# Nanobody mutations at the surface of a CRM domain protein

The target, a CRM domain-containing protein from Thermoprotei, presents a site where aliphatic side chains lie among charged ones. A binder must cover the nonpolar surface while leaving nearby charges paired or exposed to water. All structures and effects described here are computed predictions, plausible but untested by experiment.

Target sequence: MSSEKEFRRKLERRDVNRIMSTEKAVIRIGVKGLTEGLLNEIKRQLNARGVIKIRVLKSVREKITEEDLKEFLRKINARIISRRGYVYLVAKT

Starting nanobody sequence: QVQLQESGGGLVQPGGSLRLSCAASGSLSGFPIMGWYRQPPGKQREWVATIVFPDIKVYADSVKGRFAISRDNAKNTVYLQMNDLKPEDTAVYYCNAEYGDEDSWGQGTQVTVSS

Predicted starting complex, target first:
Amino acid sequence: MSSEKEFRRKLERRDVNRIMSTEKAVIRIGVKGLTEGLLNEIKRQLNARGVIKIRVLKSVREKITEEDLKEFLRKINARIISRRGYVYLVAKT
Amino acid sequence: QVQLQESGGGLVQPGGSLRLSCAASGSLSGFPIMGWYRQPPGKQREWVATIVFPDIKVYADSVKGRFAISRDNAKNTVYLQMNDLKPEDTAVYYCNAEYGDEDSWGQGTQVTVSS
Repeated sequence: MSSEKEFRRKLERRDVNRIMSTEKAVIRIGVKGLTEGLLNEIKRQLNARGVIKIRVLKSVREKITEEDLKEFLRKINARIISRRGYVYLVAKT
Repeated sequence: QVQLQESGGGLVQPGGSLRLSCAASGSLSGFPIMGWYRQPPGKQREWVATIVFPDIKVYADSVKGRFAISRDNAKNTVYLQMNDLKPEDTAVYYCNAEYGDEDSWGQGTQVTVSS
């Protein structure tokens, strides 16, 4: 077994991975892209729950980078706290 | 299945402090997202704070800098330290655990900040 610190880190990663794999996305980003309407909906959901899951759909994955999403979320004081593929866990700053 | 029980509410003067506890009857190891919500008199329930295991904490703007959420998995307990309390913090406070597609909720604990 890895060191105690490594073991605890693996447990923490598994909990986040479970969230990302088992819960359905609250918000999906599709062909309409990063619109003001989407930003308003993300803001509303974050005000209601503090942390949400966002999925970038396959049709737009090459058009929307993680940096694009970070800049978009910064407009409403939100940040990416975890990522697995094209699913992002997003929280208010 | 987890059952949640809040405690630590009470009557406090403005500027005072309270620490709320949320004890779980089952293991919290399956609940990476825990939170506190509150329902002020005559208003809808509103989000207060969320902790994402292990230690990511987020707060509603109205409580940021005054409230602190924490989690002790060994004790199966989540806490809300509330400082510099104001009359508008008066509400029933609910603990929440996200479990799959459903939430588990406690029965609530009353916090009253008298002017």

Numbering is sequential along each chain, without an antibody scheme. Each candidate is compared with the baseline, the best design so far. Residues belong to the binder unless assigned to the target.

## Candidate 1

Isoleucine 33, which rests against target Ile19 from CDR1, is mutated to proline. Incorporating this mutation is predicted to reduce affinity sharply. No reliable pose emerges; proline may sacrifice the nonpolar contact or distort the backbone.

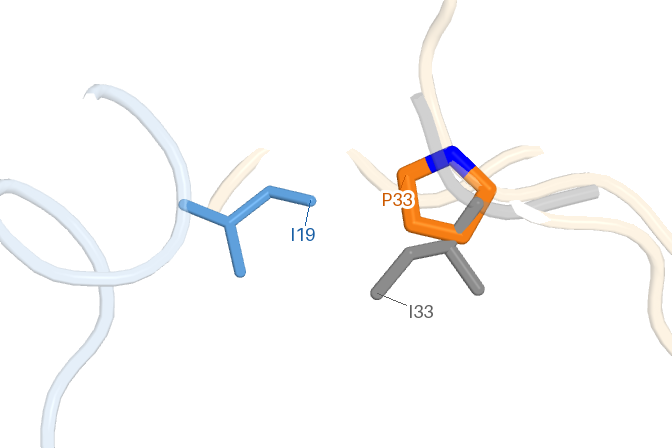
Isoleucine 33 to proline, overlaid on the earlier pose near target Ile19, with the old side chain gray, the new orange and the target blue. These views use one predicted model apiece and draw its polar contacts as dashes; the discussion ignores those that don't recur across predictions.

## Candidate 2

The mutations are proline 32 to glycine, phenylalanine 53 to arginine and valine 58 to asparagine. On the target, Pro32 contacts Asp15 and Ile19, Phe53 contacts Glu12 and Asp15, and Val58 contacts Gly50 and Lys92. Predicted affinity is greatly reduced. The binder cannot be placed confidently, perhaps because three packing residues disappear together.

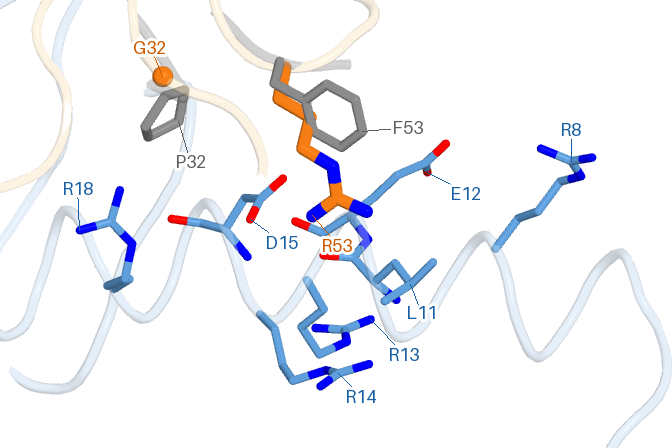
Phenylalanine 53 to arginine and proline 32 to glycine, overlaid on the earlier pose near target Glu12, Asp15 and Arg18.

## Candidate 3

Proline 32 to tryptophan accompanies valine 58 to serine and tyrosine 59 to glutamine. The original residues meet target Asp15 and Ile19, Gly50 and Lys92, and (marginally) Lys92, respectively. Modeled binding trails the baseline by far. Without a dependable pose, crowding at 32 and lost packing at 58 remain conjectures.

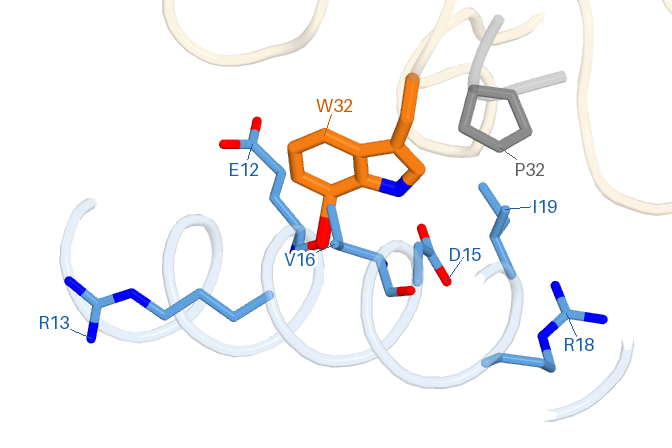
Proline 32 to tryptophan, with target Asp15, Arg18 and Ile19.

## Candidate 4

In CDR3, aspartate 103, salt-bridged to target Arg49, is mutated to glutamate. When this is modeled, the complex is essentially as stable as before, and the baseline stands. The longer acid keeps the bridge, which probably explains the tolerance, although Pro54 loses its packing against target Glu12.

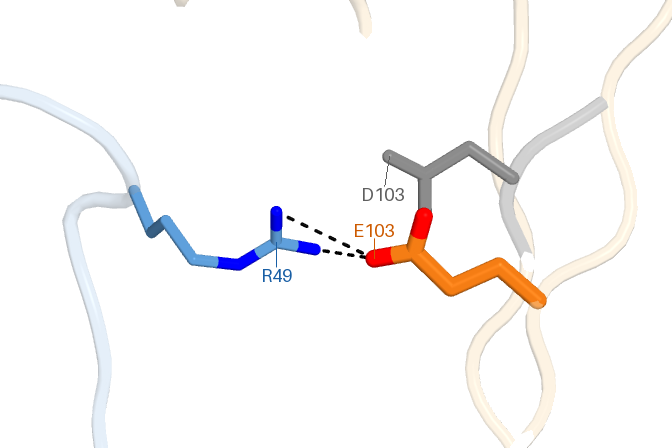
Aspartate 103 to glutamate, with target Arg49.

## Candidate 5

This candidate combines phenylalanine 31 to glutamate, proline 32 to glutamine and aspartate 101 to tyrosine. On the target, Phe31 grazes Arg18, Pro32 lies against Asp15 and Ile19, and Asp101 brushes Glu23 and Lys24. The variant is expected to bind about as strongly as the baseline and is not retained. It adopts a different pose, where a salt bridge from Glu31 to target Arg84 may compensate for Gln32 and Tyr101 lacking persistent contacts.

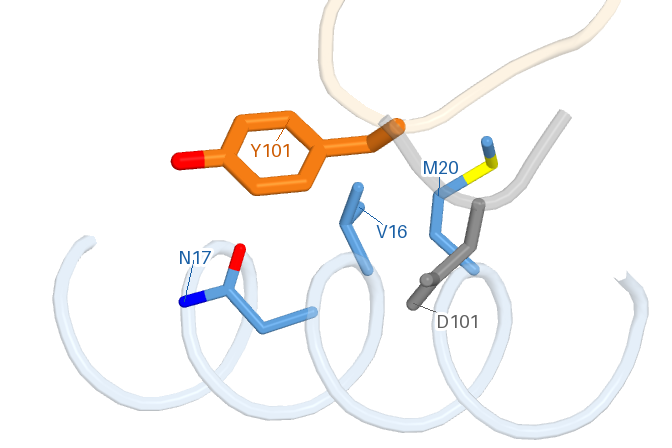
Aspartate 101 to tyrosine near target Val16, Asn17 and Met20, with the old binder overlaid on the new pose.

## Candidate 6

The mutations are serine 29 to arginine, glutamate 98 to lysine and glycine 100 to asparagine. Ser29 skims target Asp15, Glu98 pairs with target Arg49, and Gly100 has no regular partner. Computed affinity is about unchanged, and the baseline stays. Positions 98 and 103 both lose their bridges to target Arg49, while Arg29 and Asn100 only graze target Leu11 and Thr22. Those bridges may therefore be dispensable.

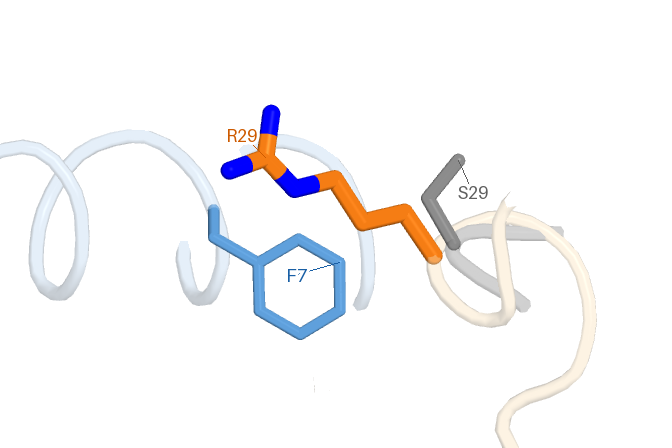
Serine 29 to arginine near target Phe7, with the old binder overlaid on the new pose.

## Candidate 7

In CDR2, phenylalanine 53, lying against target Glu12 and Asp15, is mutated to glycine. Predicted binding far surpasses that of the baseline, which this candidate replaces. Gly53 only brushes target Leu11 and Asp15, and Pro54 stops packing against target Glu12, but Val52 and Ile56 now reach target Leu11. Removing a bulky ring from an acidic patch probably lets these aliphatic neighbors meet a better-matched surface.

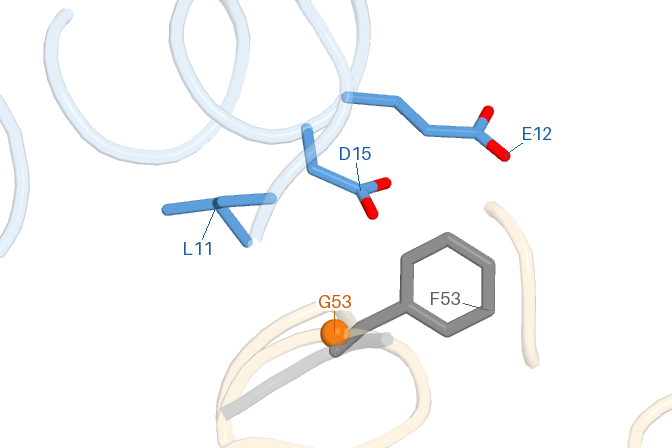
Phenylalanine 53 to glycine, with target Leu11, Glu12 and Asp15.

## Candidate 8

Aspartate 55 to glutamate joins tyrosine 59 to glutamine and aspartate 103 to tryptophan. Asp55 and Tyr59 lightly touch target Arg9 and Lys92, respectively, and in this baseline Asp103 pairs with target Lys24. The modeled complex is destabilized. Glu55 and Gln59 hold no lasting contacts, while Trp103 leans on target Arg49, possibly a poor exchange for a salt bridge.

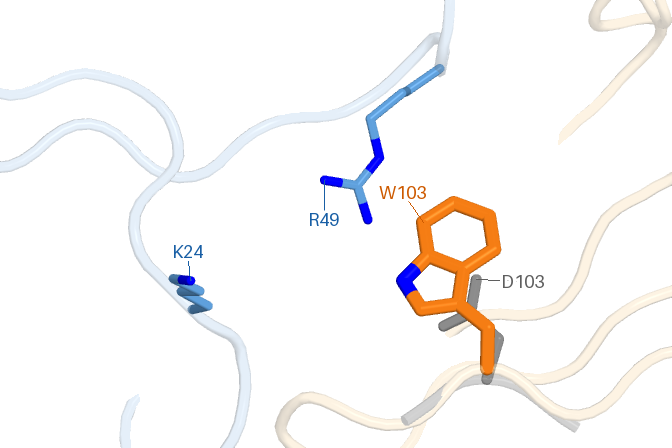
Aspartate 103 to tryptophan, with target Lys24 and Arg49.

## Candidate 9

The mutations are glycine 30 to arginine, phenylalanine 31 to tryptophan and valine 52 to isoleucine. Gly30 grazes target Arg18, Phe31 has no consistent partner, and Val52 contacts target Leu11 and Val51. The variant is predicted to bind less strongly than the baseline. Contacts at the mutated positions are unchanged, and Asp55 and Ile56 gain packing against target Lys10 and Phe7, so the contacts do not explain the decline.

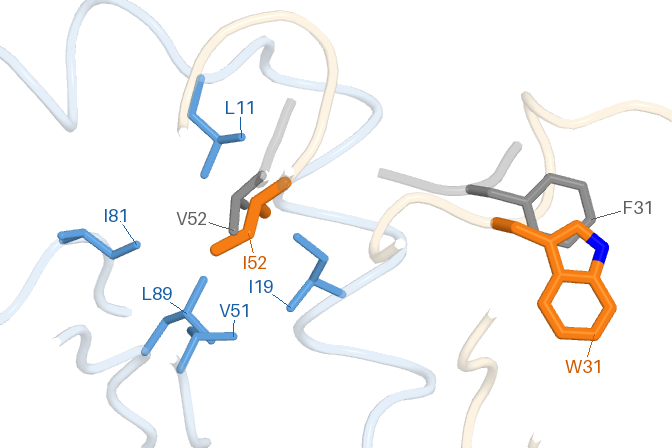
Valine 52 to isoleucine and phenylalanine 31 to tryptophan, with target Leu11, Ile19 and Val51.

## Candidate 10

Proline 54 to arginine accompanies glutamate 98 to arginine and glutamate 102 to aspartate. On the target, Pro54 skims Asp15, Glu98 contacts Lys24 and bridges to Arg49, and Glu102 engages nothing consistently. Incorporating these mutations is expected to reduce affinity. The pose changes: Arg54 hydrogen-bonds to the target backbone at Ala48 and Arg49, Arg98 pairs with target Glu12 and Asp15, and Asp102 stays free. These polar contacts apparently do not make up for the former arrangement.

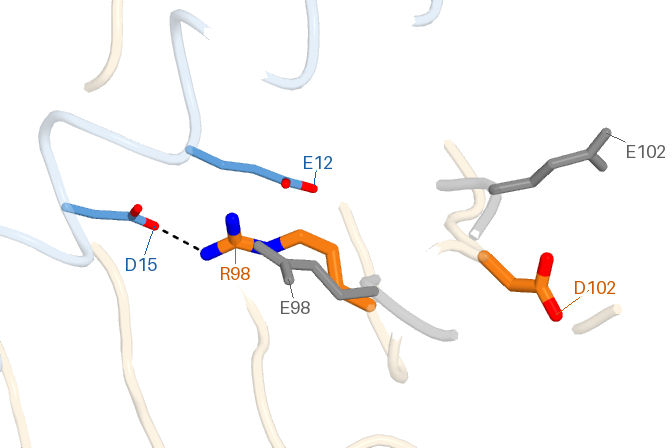
Glutamate 98 to arginine and glutamate 102 to aspartate, with target Glu12 and Asp15 and the old binder overlaid on the new pose.

## Candidate 11

This candidate combines proline 32 to isoleucine, isoleucine 33 to leucine and aspartate 55 to lysine. On the target, Pro32 covers Asp15, Arg18 and Ile19, Ile33 meets Ile19, and Asp55 brushes Arg9. Predicted affinity falls steeply. Ile32 keeps the same partners, but Leu33 shifts to target Val51 and Lys55 is unengaged. Val52 and Ile56 lose their packing against target Leu11, a likely contributor.

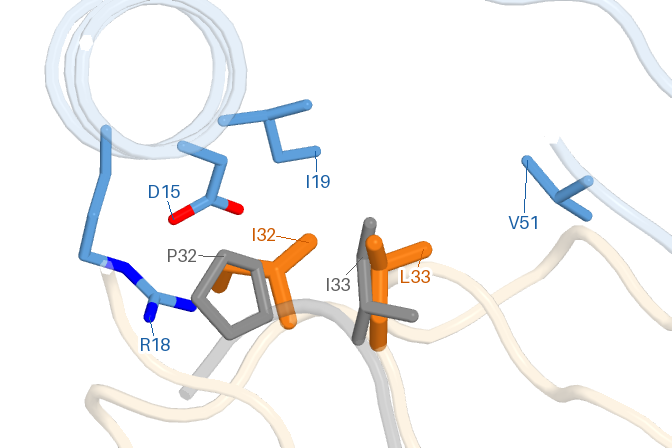
Proline 32 to isoleucine and isoleucine 33 to leucine, with target Asp15, Arg18, Ile19 and Val51.

## Candidate 12

The mutations are serine 29 to glycine, glycine 53 to serine and valine 58 to lysine. On the target, Ser29 grazes Asp15 and Arg18, Gly53 skims Leu11 and Asp15, and Val58 rests on Gly50 and Lys92. Computed binding lags far behind the baseline. No trustworthy pose results; repulsion between Lys58 and target Lys92 is one possible cause.

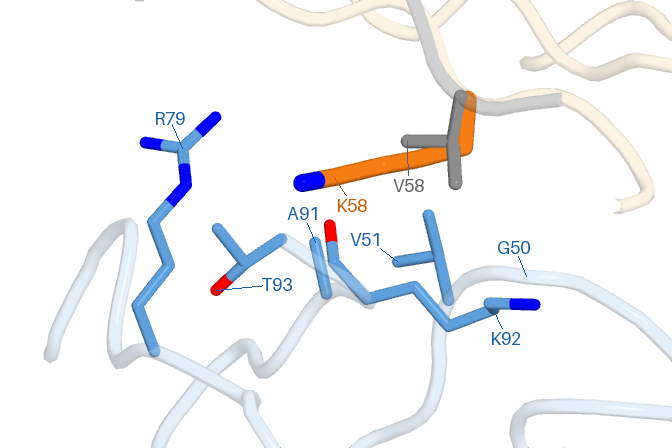
Valine 58 to lysine, overlaid on the earlier pose near target Gly50, Arg79 and Lys92.

## Candidate 13

Proline 32 to alanine joins glycine 53 to valine and proline 54 to glycine. Pro32 contacts target Asp15, Arg18 and Ile19; the other two brush target Asp15, and Gly53 also target Leu11. When modeled, the complex is destabilized. Ala32 retains only target Ile19, Val53 presses on target Asp15, and Gly54 grazes target Glu12. Val52 and Ile56 no longer pack against target Leu11, perhaps because bulk returns at 53.

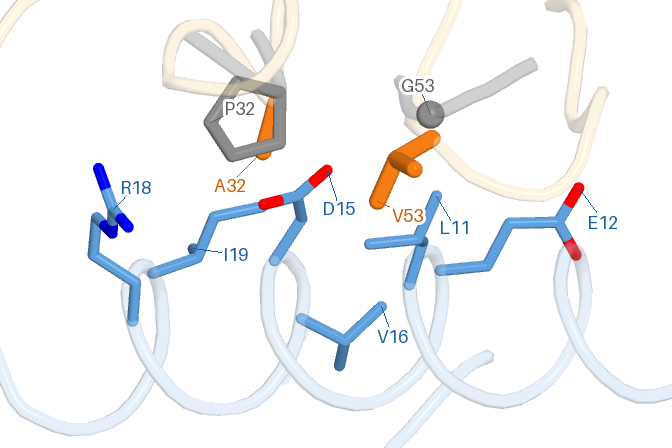
Proline 32 to alanine and glycine 53 to valine, with target Leu11, Asp15 and Ile19.

## Candidate 14

Proline 54, in marginal contact with target Asp15, is mutated to glutamate. The variant is predicted to bind less strongly than the baseline. Glu54 finds no stable partner. Proline may help mainly by holding CDR2 in shape.

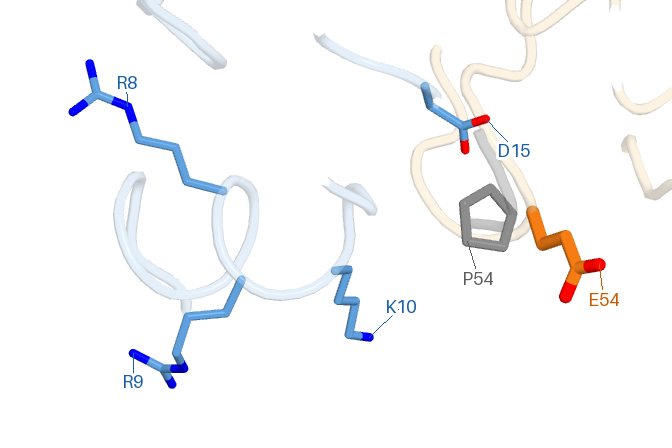
Proline 54 to glutamate, with target Arg8, Arg9, Lys10 and Asp15.

## Candidate 15

The mutations are glycine 30 to glutamine, phenylalanine 31 to tyrosine and glutamate 98 to arginine. Gly30 skims target Arg18, Phe31 is unengaged, and Glu98 contacts target Lys24 and pairs with target Arg49. Incorporating them is predicted to boost affinity, making this the baseline.

Gln30 packs against target Arg18, Tyr31 stays free, and Val58 loses its packing on target Lys92. Arg98 forms a salt bridge with target Glu23 and hydrogen-bonds to the backbone of target Arg49 and Val51, plausibly offsetting the like charge of that Arg49, against which it lies. No mutation is isolated, and candidate 10 suggests that the value of Arg98 depends on context.

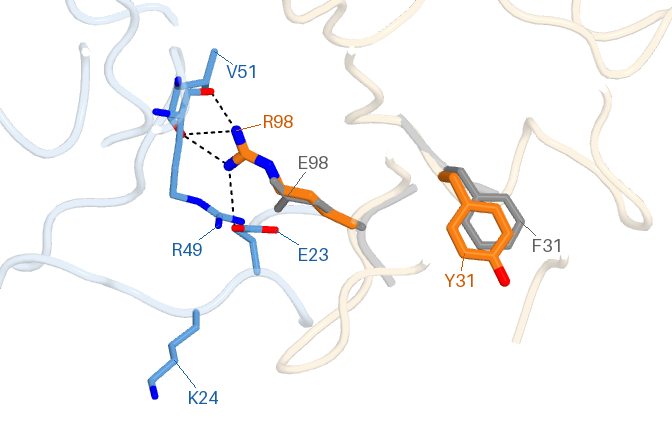
Glutamate 98 to arginine and phenylalanine 31 to tyrosine, with target Glu23, Lys24, Arg49 and Val51.

## Candidate 16

Proline 32, seated against target Asp15, Arg18 and Ile19, is mutated to histidine. Predicted affinity is reduced. His32 keeps these partners and Val58 regains target Lys92, but Ile33 loses its packing against target Ile19. The larger ring may displace its neighbor.

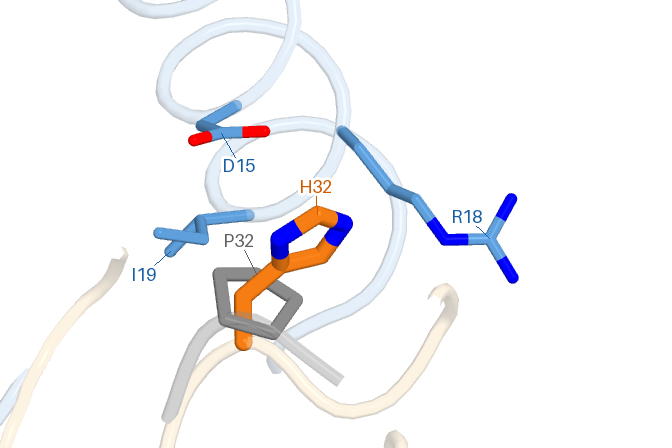
Proline 32 to histidine, with target Asp15, Arg18 and Ile19.

## The resulting design and the target's preferences

Candidate 15 is the best overall, carrying glycine 30 to glutamine, phenylalanine 31 to tyrosine, phenylalanine 53 to glycine and glutamate 98 to arginine. Its predicted binding far exceeds that of the start, with moderate confidence in the interface.

Final sequence: QVQLQESGGGLVQPGGSLRLSCAASGSLSQYPIMGWYRQPPGKQREWVATIVGPDIKVYADSVKGRFAISRDNAKNTVYLQMNDLKPEDTAVYYCNARYGDEDSWGQGTQVTVSS

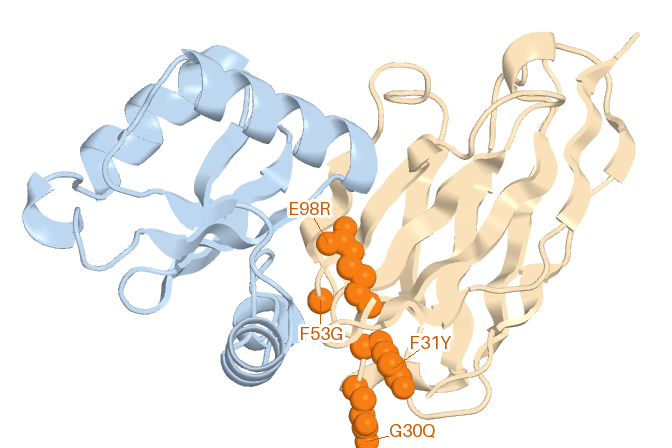
The final complex, with the target pale blue, the binder pale orange and side chains differing from the start as orange spheres.

The predictions favor glycine at 53 and proline at 54, with aliphatic residues at 52 and 56 covering target Leu11, Val51 and Ile81. They also favor compact Pro32 and nonpolar Ile33 against target Ile19. Long polar side chains, Gln30 and Arg98, are favored as a set with Tyr31, reaching target Arg18 and Glu23. Trp47 and Thr50 hydrogen-bond to the backbone of target Arg49, and Asp61 pairs with target Lys92, although no candidate tests these positions.

The predictions disfavor bulk at 53, proline at 33, histidine at 32 and glutamate at 54. Polar or charged replacements for Val58 also appear risky: each accompanies the loss of a reliable pose, though always alongside other mutations.